User: The target is the damage-inducible protein DinB from a Chloroflexota bacterium.

Target sequence: MNIDDIRYLFAYDRWATTKVLDQIEGIDETTWSATGVFDERGLGGILVHQLGATQRWRHGLAEDGLTPRPEREPLPSPAAICAVWAAEWPAIDAWLAGLDDDWLAREDEGVTFWQMLAHVVNHGTQHRAEAAALLTQAGRSPGDLDMIFFAEERAASGTAATGATAAGTAGGGD

Starting minibinder sequence: MKLRLKSKRIGPNISTYELEADDGTELEVIVLIHKGEIWLIITNVQTSEMIVKEISEEDALSVMNGKQEEIVEKYA

This is the structural model for those sequences.
């Protein structure tokens, strides 16, 4: 995988996560904090874990000394999780912009850095599927999260847009 | 607790400040504009504790104008 492929995977991760986060706005506290059948975390715990794991992978690979743990009690509110994600996506984009194909091919204990980055997106897909099941039971389905739909949307936007909107990928950035 | 600024990165919608306390505690402070709301995100590097608070425009400007210690004390 090259760096552009990895940036594509993280653009998908953001797109899919945004669809899930759109469904937690105004969600009632009981549904947010209830435990589920997945990992005993429940909806809020699953989404906080996806965020925390993503942050720790970025900081760990960047070797900057931070190990954020938003999984701490009390469970962050839906609005707080949305805010932390909105800060995380630009940080991921900025960090990925400094990486190249040679860095991606490096290994640690037999695992390449591109495999670790692909894992972050795949780990997010697993937890988004769990969250989507719980949201659907609550009448708040995020709809289809499959990467092929993201690919079709990107292709349609590239056809309709001249590229003038490409810079508007930050959540809430306008 | 006295906090001094070690570094900052200023962007249009997100600004990041690295602070250090006299006791060696290190903090990452983020001021984020998102969907018309302003958020303060404080991470303690040593404990990994994260504080996330919606703040006023006035408090956000205070952080940007060098009053990071006062704002951290207000919300932390």
């Amino acid at each position: 995988m090259n760096i552009d492929d990895i940036r594509y995977l993280f653009a998908y991760d953001r797109w899919a996560t945004t669809k899930v986060l759109d469904q937690i706005e105004g969600i009632d506290e009981t549904t947010w904090s209830a435990t589920g059948v997945f990992d005993e975390r429940g909806l809020g715990g699953i989404l906080v874990h996806q965020l925390g794991a993503t942050q720790r992978w970025r900081h760990g690979l960047a070797e900057d000394g931070l190990t954020p743990r938003p999984e701490r009690e009390p469970l962050p509110s839906p609005a707080a999780i949305c805010a932390v994600w909105a800060a995380e996506w630009p940080a991921i984009d900025a960090w990925l912009a400094g990486l190249d194909d040679d860095w991606l091919a490096r290994e640690d204990e037999g695992v390449t850095f591109w495999q670790m980055l692909a894992h972050v997106v795949n780990h997010g897909t697993q937890h988004r599927a769990e969250a989507a099941a719980l949201l659907t039971q609550a009448g708040r389905s995020p709809g289809d999260l499959d990467m092929i739909f993201f690919a079709e949307e990107r292709a349609a936007s590239g056809t309709a847009a001249t590229g003038a909107t490409a810079a508007g990928t930050a959540g809430g950035g306008d | 607790m006295k906090l001094r600024l070690k570094s900052k990165r200023i962007g249009p919608n997100i600004s990041t400040y690295e602070l250090e306390a006299d006791d060696g505690t290190e903090l990452e402070v983020i001021v984020l504009i998102h969907k018309g709301e302003i958020w303060l995100i404080i991470t303690n590097v040593q404990t990994s504790e994260m504080i996330v608070k919606e703040i006023s425009e006035e408090d956000a400007l205070s952080v940007m104008n060098g009053k990071q210690e006062e704002i951290v004390e207000k919300y932390a």

Advisor: All structures and outcomes here are computed predictions, untested by experiment.

User: The first trial puts isoleucine in place of the binder's Thr43, which grazes target Leu66. Do you estimate that this strengthens, weakens or preserves binding?

Advisor: It weakens binding, by this estimate. The variant has no reliable bound position, so its contacts cannot explain why.

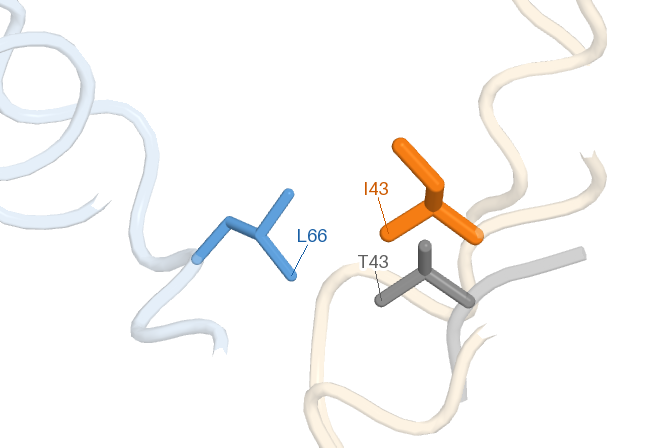
Isoleucine in place of Thr43 beside target Leu66, with the old side chain gray, the new one orange and the target blue. Dashes in these pictures mark polar contacts in a single prediction; the description keeps to bonds found in a majority of the models.

User: The next trial puts glutamate in place of Gly11, valine in place of Glu26 and glycine in place of Ser48. Only Ser48 steadily touches the target, at Arg69 and through a hydrogen bond to the Thr67 backbone. Is this an improvement over the start?

Advisor: Yes, a predicted improvement, and all three carry forward. Gly48 forms a backbone-to-backbone hydrogen bond with target Arg69, and binder Thr43 settles against target Leu66. Glycine may let the backbones approach, though no substitution can be credited alone.

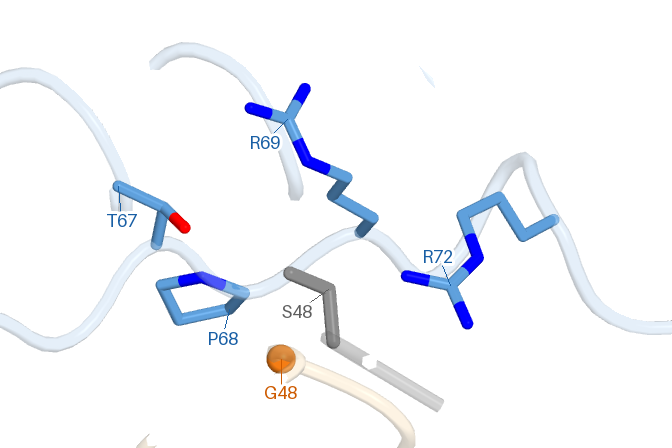
Glycine in place of Ser48, with target Thr67, Pro68, Arg69 and Arg72.

User: With Thr43 now resting on target Leu66, would isoleucine in its place disrupt binding?

Advisor: Yes, predicted binding suffers, so threonine stays. Isoleucine still meets target Leu66, but may be too bulky for this spot.

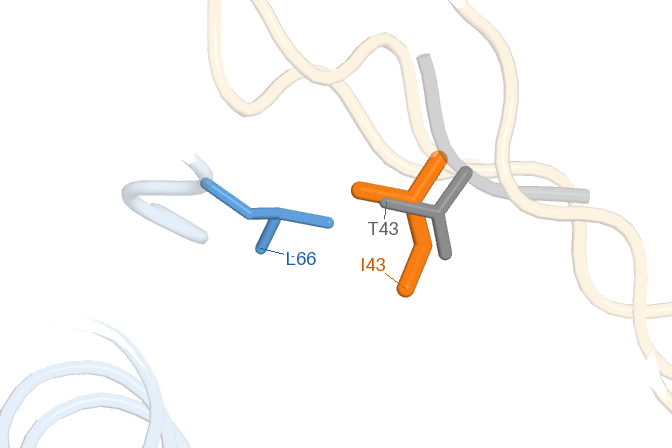
Isoleucine in place of Thr43, next to target Leu66.

User: Binder Ile30, on strand 3, lies against target Ala87. Does tyrosine in its place improve binding, or is it a liability?

Advisor: It's a predicted liability. Tyrosine keeps that contact and binder His34 reaches target Cys82, yet the ring may fit poorly against the helix.

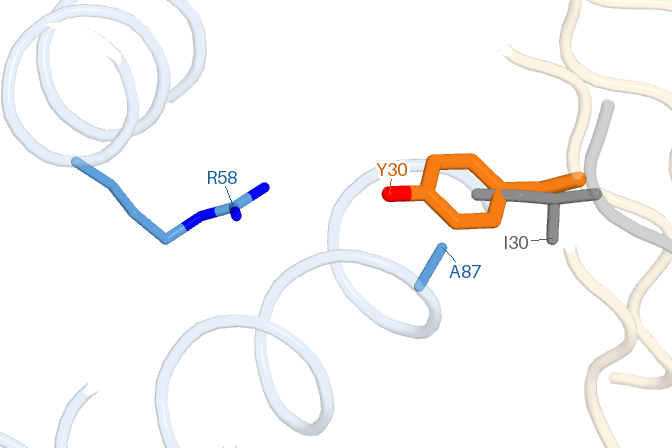
Tyrosine in place of Ile30, with target Arg58 and Ala87.

User: Binder Met50, on strand 5, touches target Pro70 and Val84. How does alanine in its place compare with the best design so far?

Advisor: It falls far short in predicted affinity. Alanine makes no lasting contact, probably being too short to reach this hydrophobic patch.

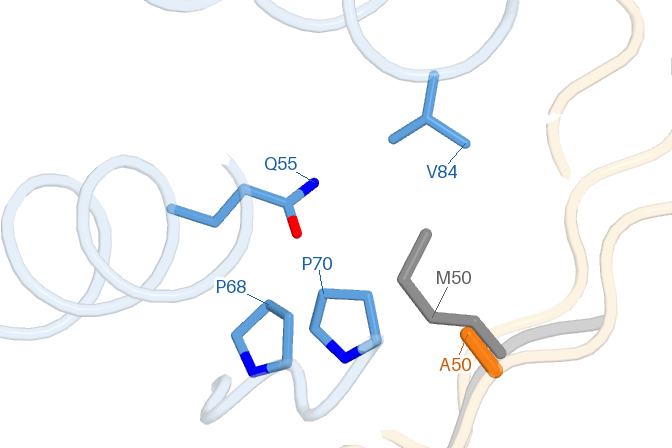
Alanine in place of Met50, with target Gln55, Pro68, Pro70 and Val84.

User: What happens to binding with phenylalanine in place of Ile30, the neighbor of target Ala87?

Advisor: It is predicted to go down. The ring finds no steady partner, and binder Leu32 loses target Ala83. As with tyrosine, an aromatic side chain seems too large here.

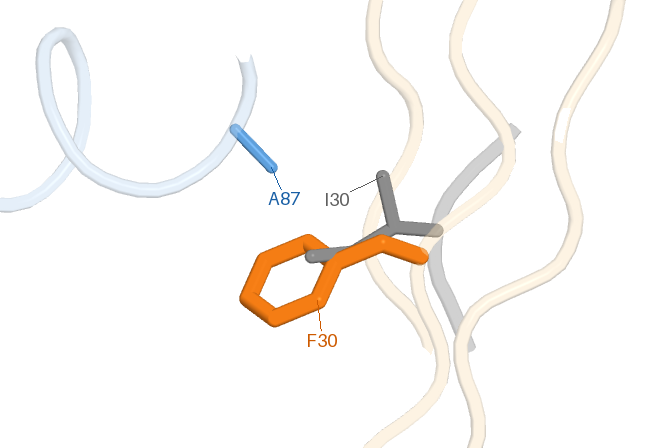
Phenylalanine in place of Ile30, beside target Ala87.

User: Next come alanine in place of Glu11, lysine in place of Leu32 and threonine in place of Val52. Glu11 has no steady contact, Leu32 touches target Ala83 and Ala86, and Val52 touches target Ala80 and Val84. What is your estimate for binding?

Advisor: It weakens greatly, by this estimate, and no dependable complex emerges. Burying charged or polar groups against a nonpolar helix may be costly, but the three effects cannot be separated.

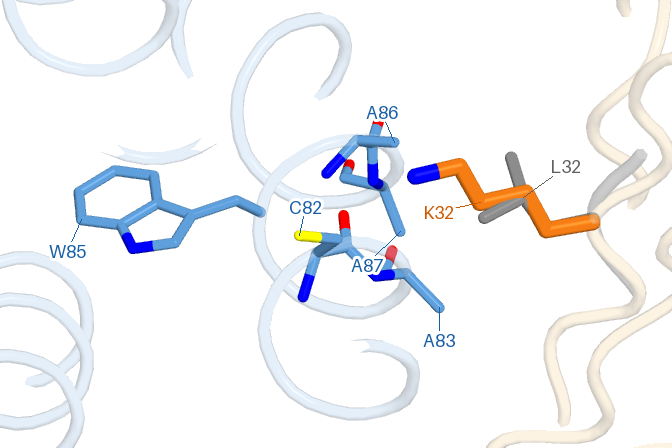
Lysine in place of Leu32, overlaid on the earlier design's pose, with target Ala83, Ala86 and Ala87.

User: Another trial puts phenylalanine in place of Leu32, arginine in place of Ile41 and lysine in place of Glu49. Leu32 meets target Ala83 and Ala86, Ile41 meets target Val84, and Glu49 sits near target Glu73. Is this an improvement over the best design so far?

Advisor: No, it's a large predicted step backward, with the binder's placement uncertain. Bulk and charge in the hydrophobic center are plausible causes, though neither is isolated.

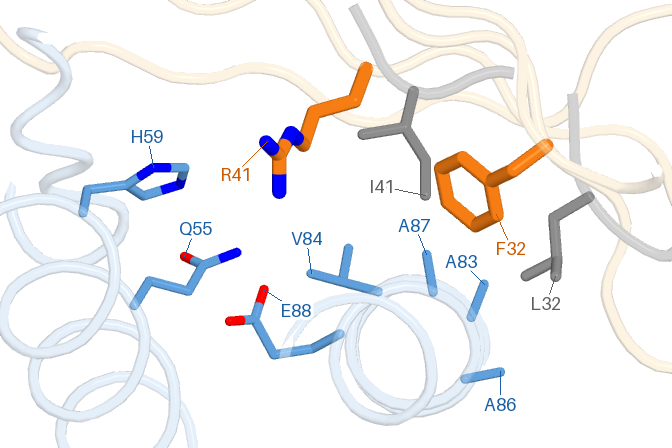
Phenylalanine in place of Leu32 and arginine in place of Ile41, with target Ala83, Val84, Ala86 and Ala87.

User: Binder Ile14, on strand 2, rests on target Ala87. Would valine in its place disrupt binding?

Advisor: No, predicted binding looks undisturbed, and isoleucine stays. Valine only brushes target Pro90, and binder Glu49 no longer sits close to target Glu73. Position 14 seems to tolerate a slightly smaller side chain.

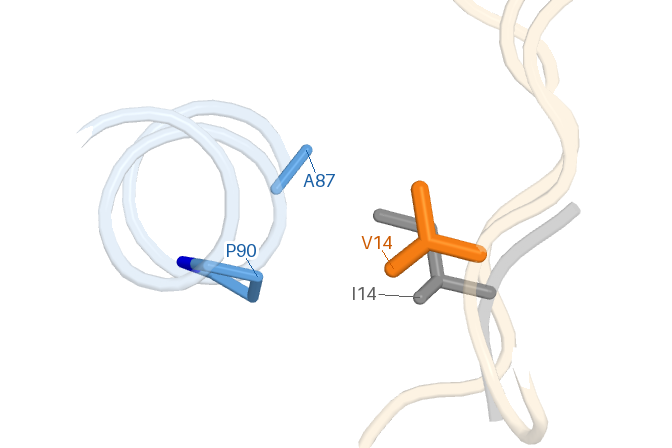
Valine in place of Ile14, with target Ala87 and Pro90.

User: Does proline in place of Leu32, which contacts target Ala83 and Ala86, improve binding, or is it a liability?

Advisor: It's a severe predicted liability, leaving no trustworthy bound arrangement. Proline restricts the backbone and lacks an amide hydrogen for strand pairing, so it probably distorts strand 3.

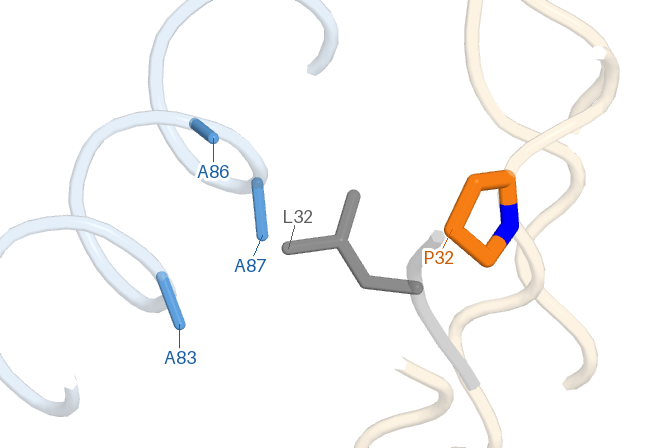
Proline in place of Leu32, overlaid on the earlier design's pose, with target Ala83, Ala86 and Ala87.

User: Binder Glu49, on strand 5, lies near the similarly charged target Glu73. How does arginine in its place compare with the best design so far?

Advisor: It outperforms that design in predicted affinity and carries forward. Arg49 lies against target Glu73 and forms a salt bridge with it, likely turning repulsion into attraction.

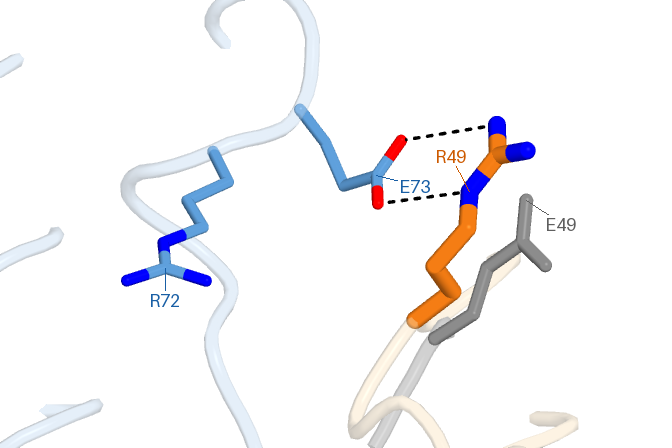
Arginine in place of Glu49, with target Arg72 and Glu73.

User: What happens to binding with tryptophan in place of Glu28, which touches target Leu66 from strand 3?

Advisor: It is expected to drop sharply. Tryptophan reaches target His59 and Asp64 as well as Leu66, so the contacts do not explain the drop. Touching more of the target need not mean fitting better.

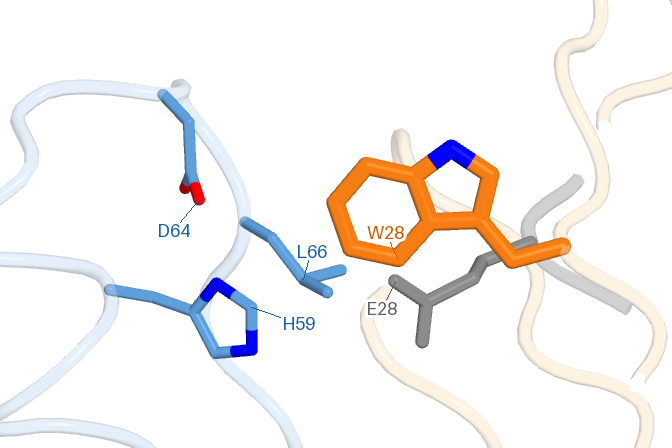
Tryptophan in place of Glu28, with target His59, Asp64 and Leu66.

User: Now take threonine in place of Ile14, proline in place of Ile30 and alanine in place of Lys35. Ile14 rests on target Ala87, Ile30 grazes it, and Lys35, in a loop, brushes target Asp22 and Glu25. Does this strengthen, weaken or preserve binding?

Advisor: It weakens binding greatly, by this estimate. Thr14 only skims target Pro90, Pro30 meets target Ala87, Ala35 has no steady partner, and binder Leu32 loses target Ala83. Proline within a strand is a suspect, but the other substitutions may contribute.

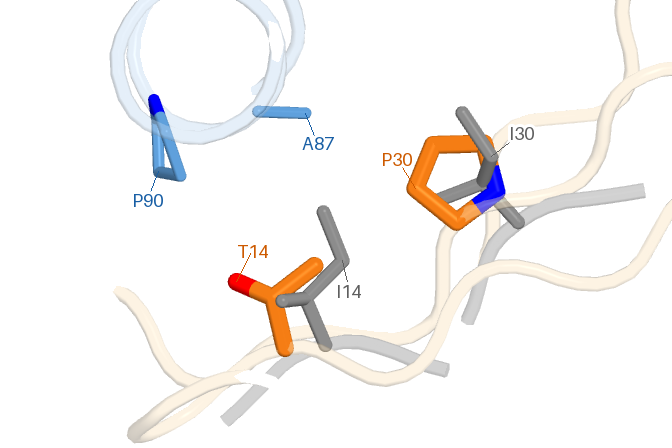
Threonine in place of Ile14 and proline in place of Ile30, with target Ala87 and Pro90.

User: The next trial has leucine in place of Ile41, histidine in place of Arg49 and threonine in place of Val52. Ile41 touches target Val84, Arg49 pairs with target Glu73, and Val52 touches target Ala80 and Val84. Is it an improvement?

Advisor: No, it's a large predicted step backward. Leu41 and Thr52 keep the same partners, while His49 hydrogen-bonds to target Glu73 without the salt bridge. Lost charge pairing, altered shape or added polarity could each matter.

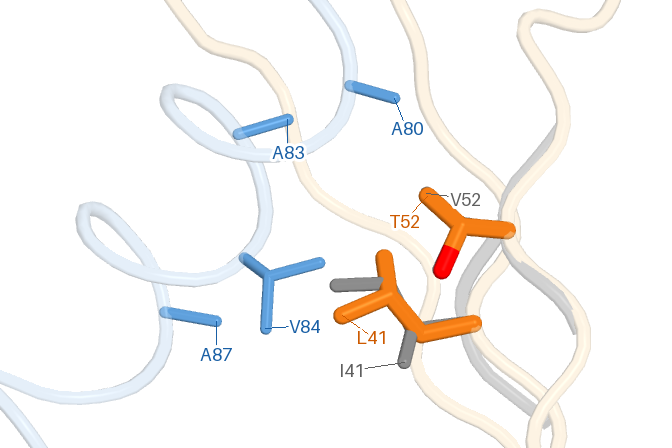
Threonine in place of Val52 and leucine in place of Ile41, with target Ala80, Ala83, Val84 and Ala87.

User: Would arginine in place of Met50, which currently rests on target Val84, disrupt binding?

Advisor: Yes, predicted binding is badly disrupted. Arginine keeps that contact and hydrogen-bonds to target Gln55. Despite some gains elsewhere, binder Glu28 loses target Leu66, and the binder's Gly48 hydrogen bond and Arg49 salt bridge vanish. Accommodating a long, charged side chain may shift the binder off the target's loop.

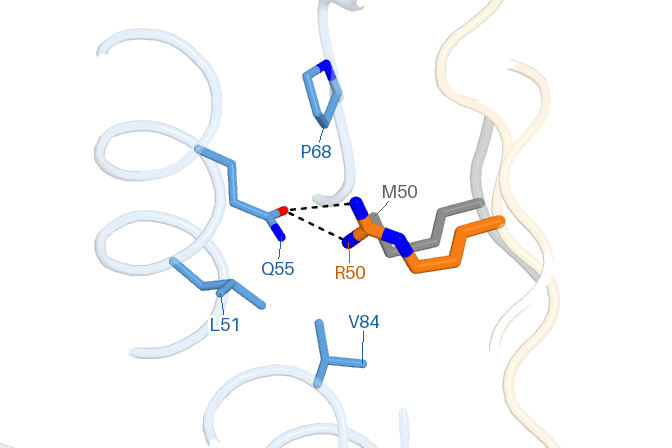
Arginine in place of Met50, with target Leu51, Gln55, Pro68 and Val84.

User: Binder Trp39, on strand 4, covers target Ala79, Ala80 and Ala83. Does phenylalanine in its place improve binding, or is it a liability?

Advisor: It's a major predicted liability. Phenylalanine loses target Ala80, although binder His34 gains target Ala83. The flat alanine patch seems to need tryptophan's broader ring system.

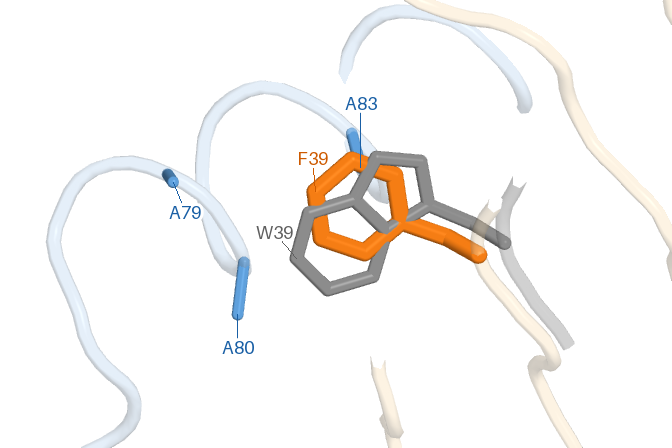
Phenylalanine in place of Trp39, with target Ala79, Ala80 and Ala83.

User: How does serine in place of Thr43, which leans on target Leu66, compare with the best design so far?

Advisor: It falls short in computed affinity. Serine makes no steady contact, binder Glu28 and Leu32 lose target Leu66 and Ala87 respectively, and binder Gly48 loses its hydrogen bond. With isoleucine also worse, threonine's intermediate size appears to suit this spot.

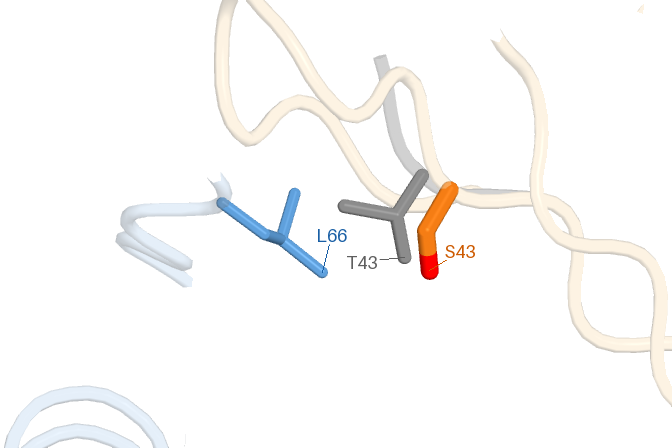
Serine in place of Thr43, beside target Leu66.

User: What happens to binding with valine in place of Leu32, which now touches target Ala83, Ala86 and Ala87?

Advisor: It is predicted to go up, and valine is kept. It retains all three alanines, while binder Ile14 reaches target Pro90, binder His34 meets target Cys82, and binder Met50 gains a backbone hydrogen bond to target Glu73. The shorter, strand-favoring side chain may let the sheet sit closer to the helix.

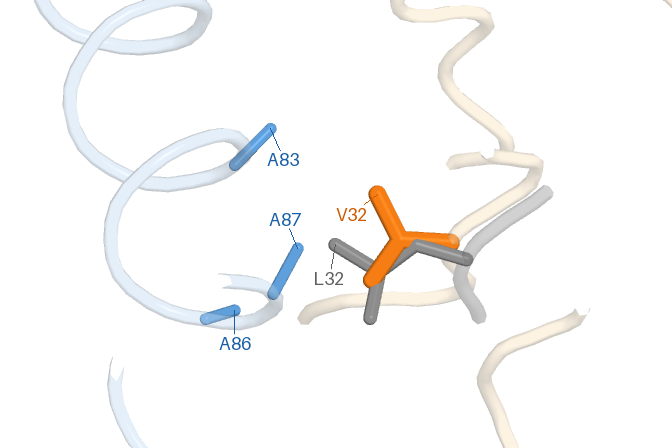
Valine in place of Leu32, with target Ala83, Ala86 and Ala87.

User: Which design is best overall, and what does this target want from a binder?

Advisor: The best has glutamate in place of Gly11, valine in place of Glu26 and of Leu32, glycine in place of Ser48 and arginine in place of Glu49. It is predicted to bind far better than the start, with a confidently modelled interface.

Final sequence: MKLRLKSKRIEPNISTYELEADDGTVLEVIVVIHKGEIWLIITNVQTGRMIVKEISEEDALSVMNGKQEEIVEKYA

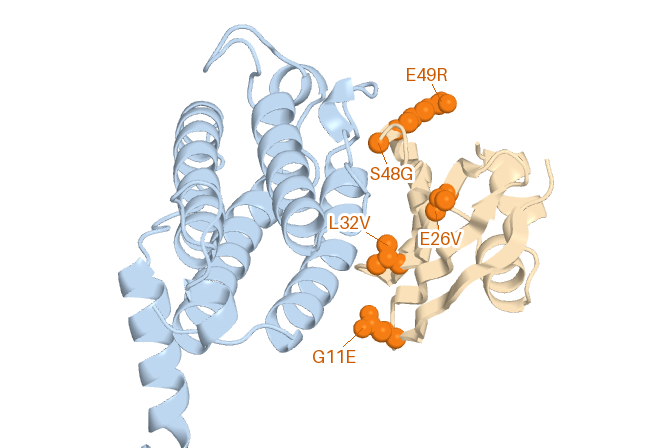
The whole final complex, with the target pale blue, the binder pale orange and side chains that differ from the start as orange spheres.

The predictions favor a closely fitted hydrophobic face against the target's alanine-rich helix. On the binder, that means broad Trp39 over the alanines, compact Val32, aliphatic side chains at 14 and 30, and Ile41, Met50 and Val52 around target Val84.

Along the target's loop, they favor threonine at binder position 43, which joins binder Glu28 and Val45 against target Leu66, and positively charged arginine at 49 opposite target Glu73. Binder Gly48 supplies a backbone hydrogen bond, though its individual benefit is unresolved.

They disfavor aromatic rings at binder positions 28 and 30, proline in strand 3, a smaller ring at 39, isoleucine or serine at 43, and a short or charged side chain at 50. Charged or polar groups at 32, 41 and 52 also look risky, although that evidence comes only from combined substitutions.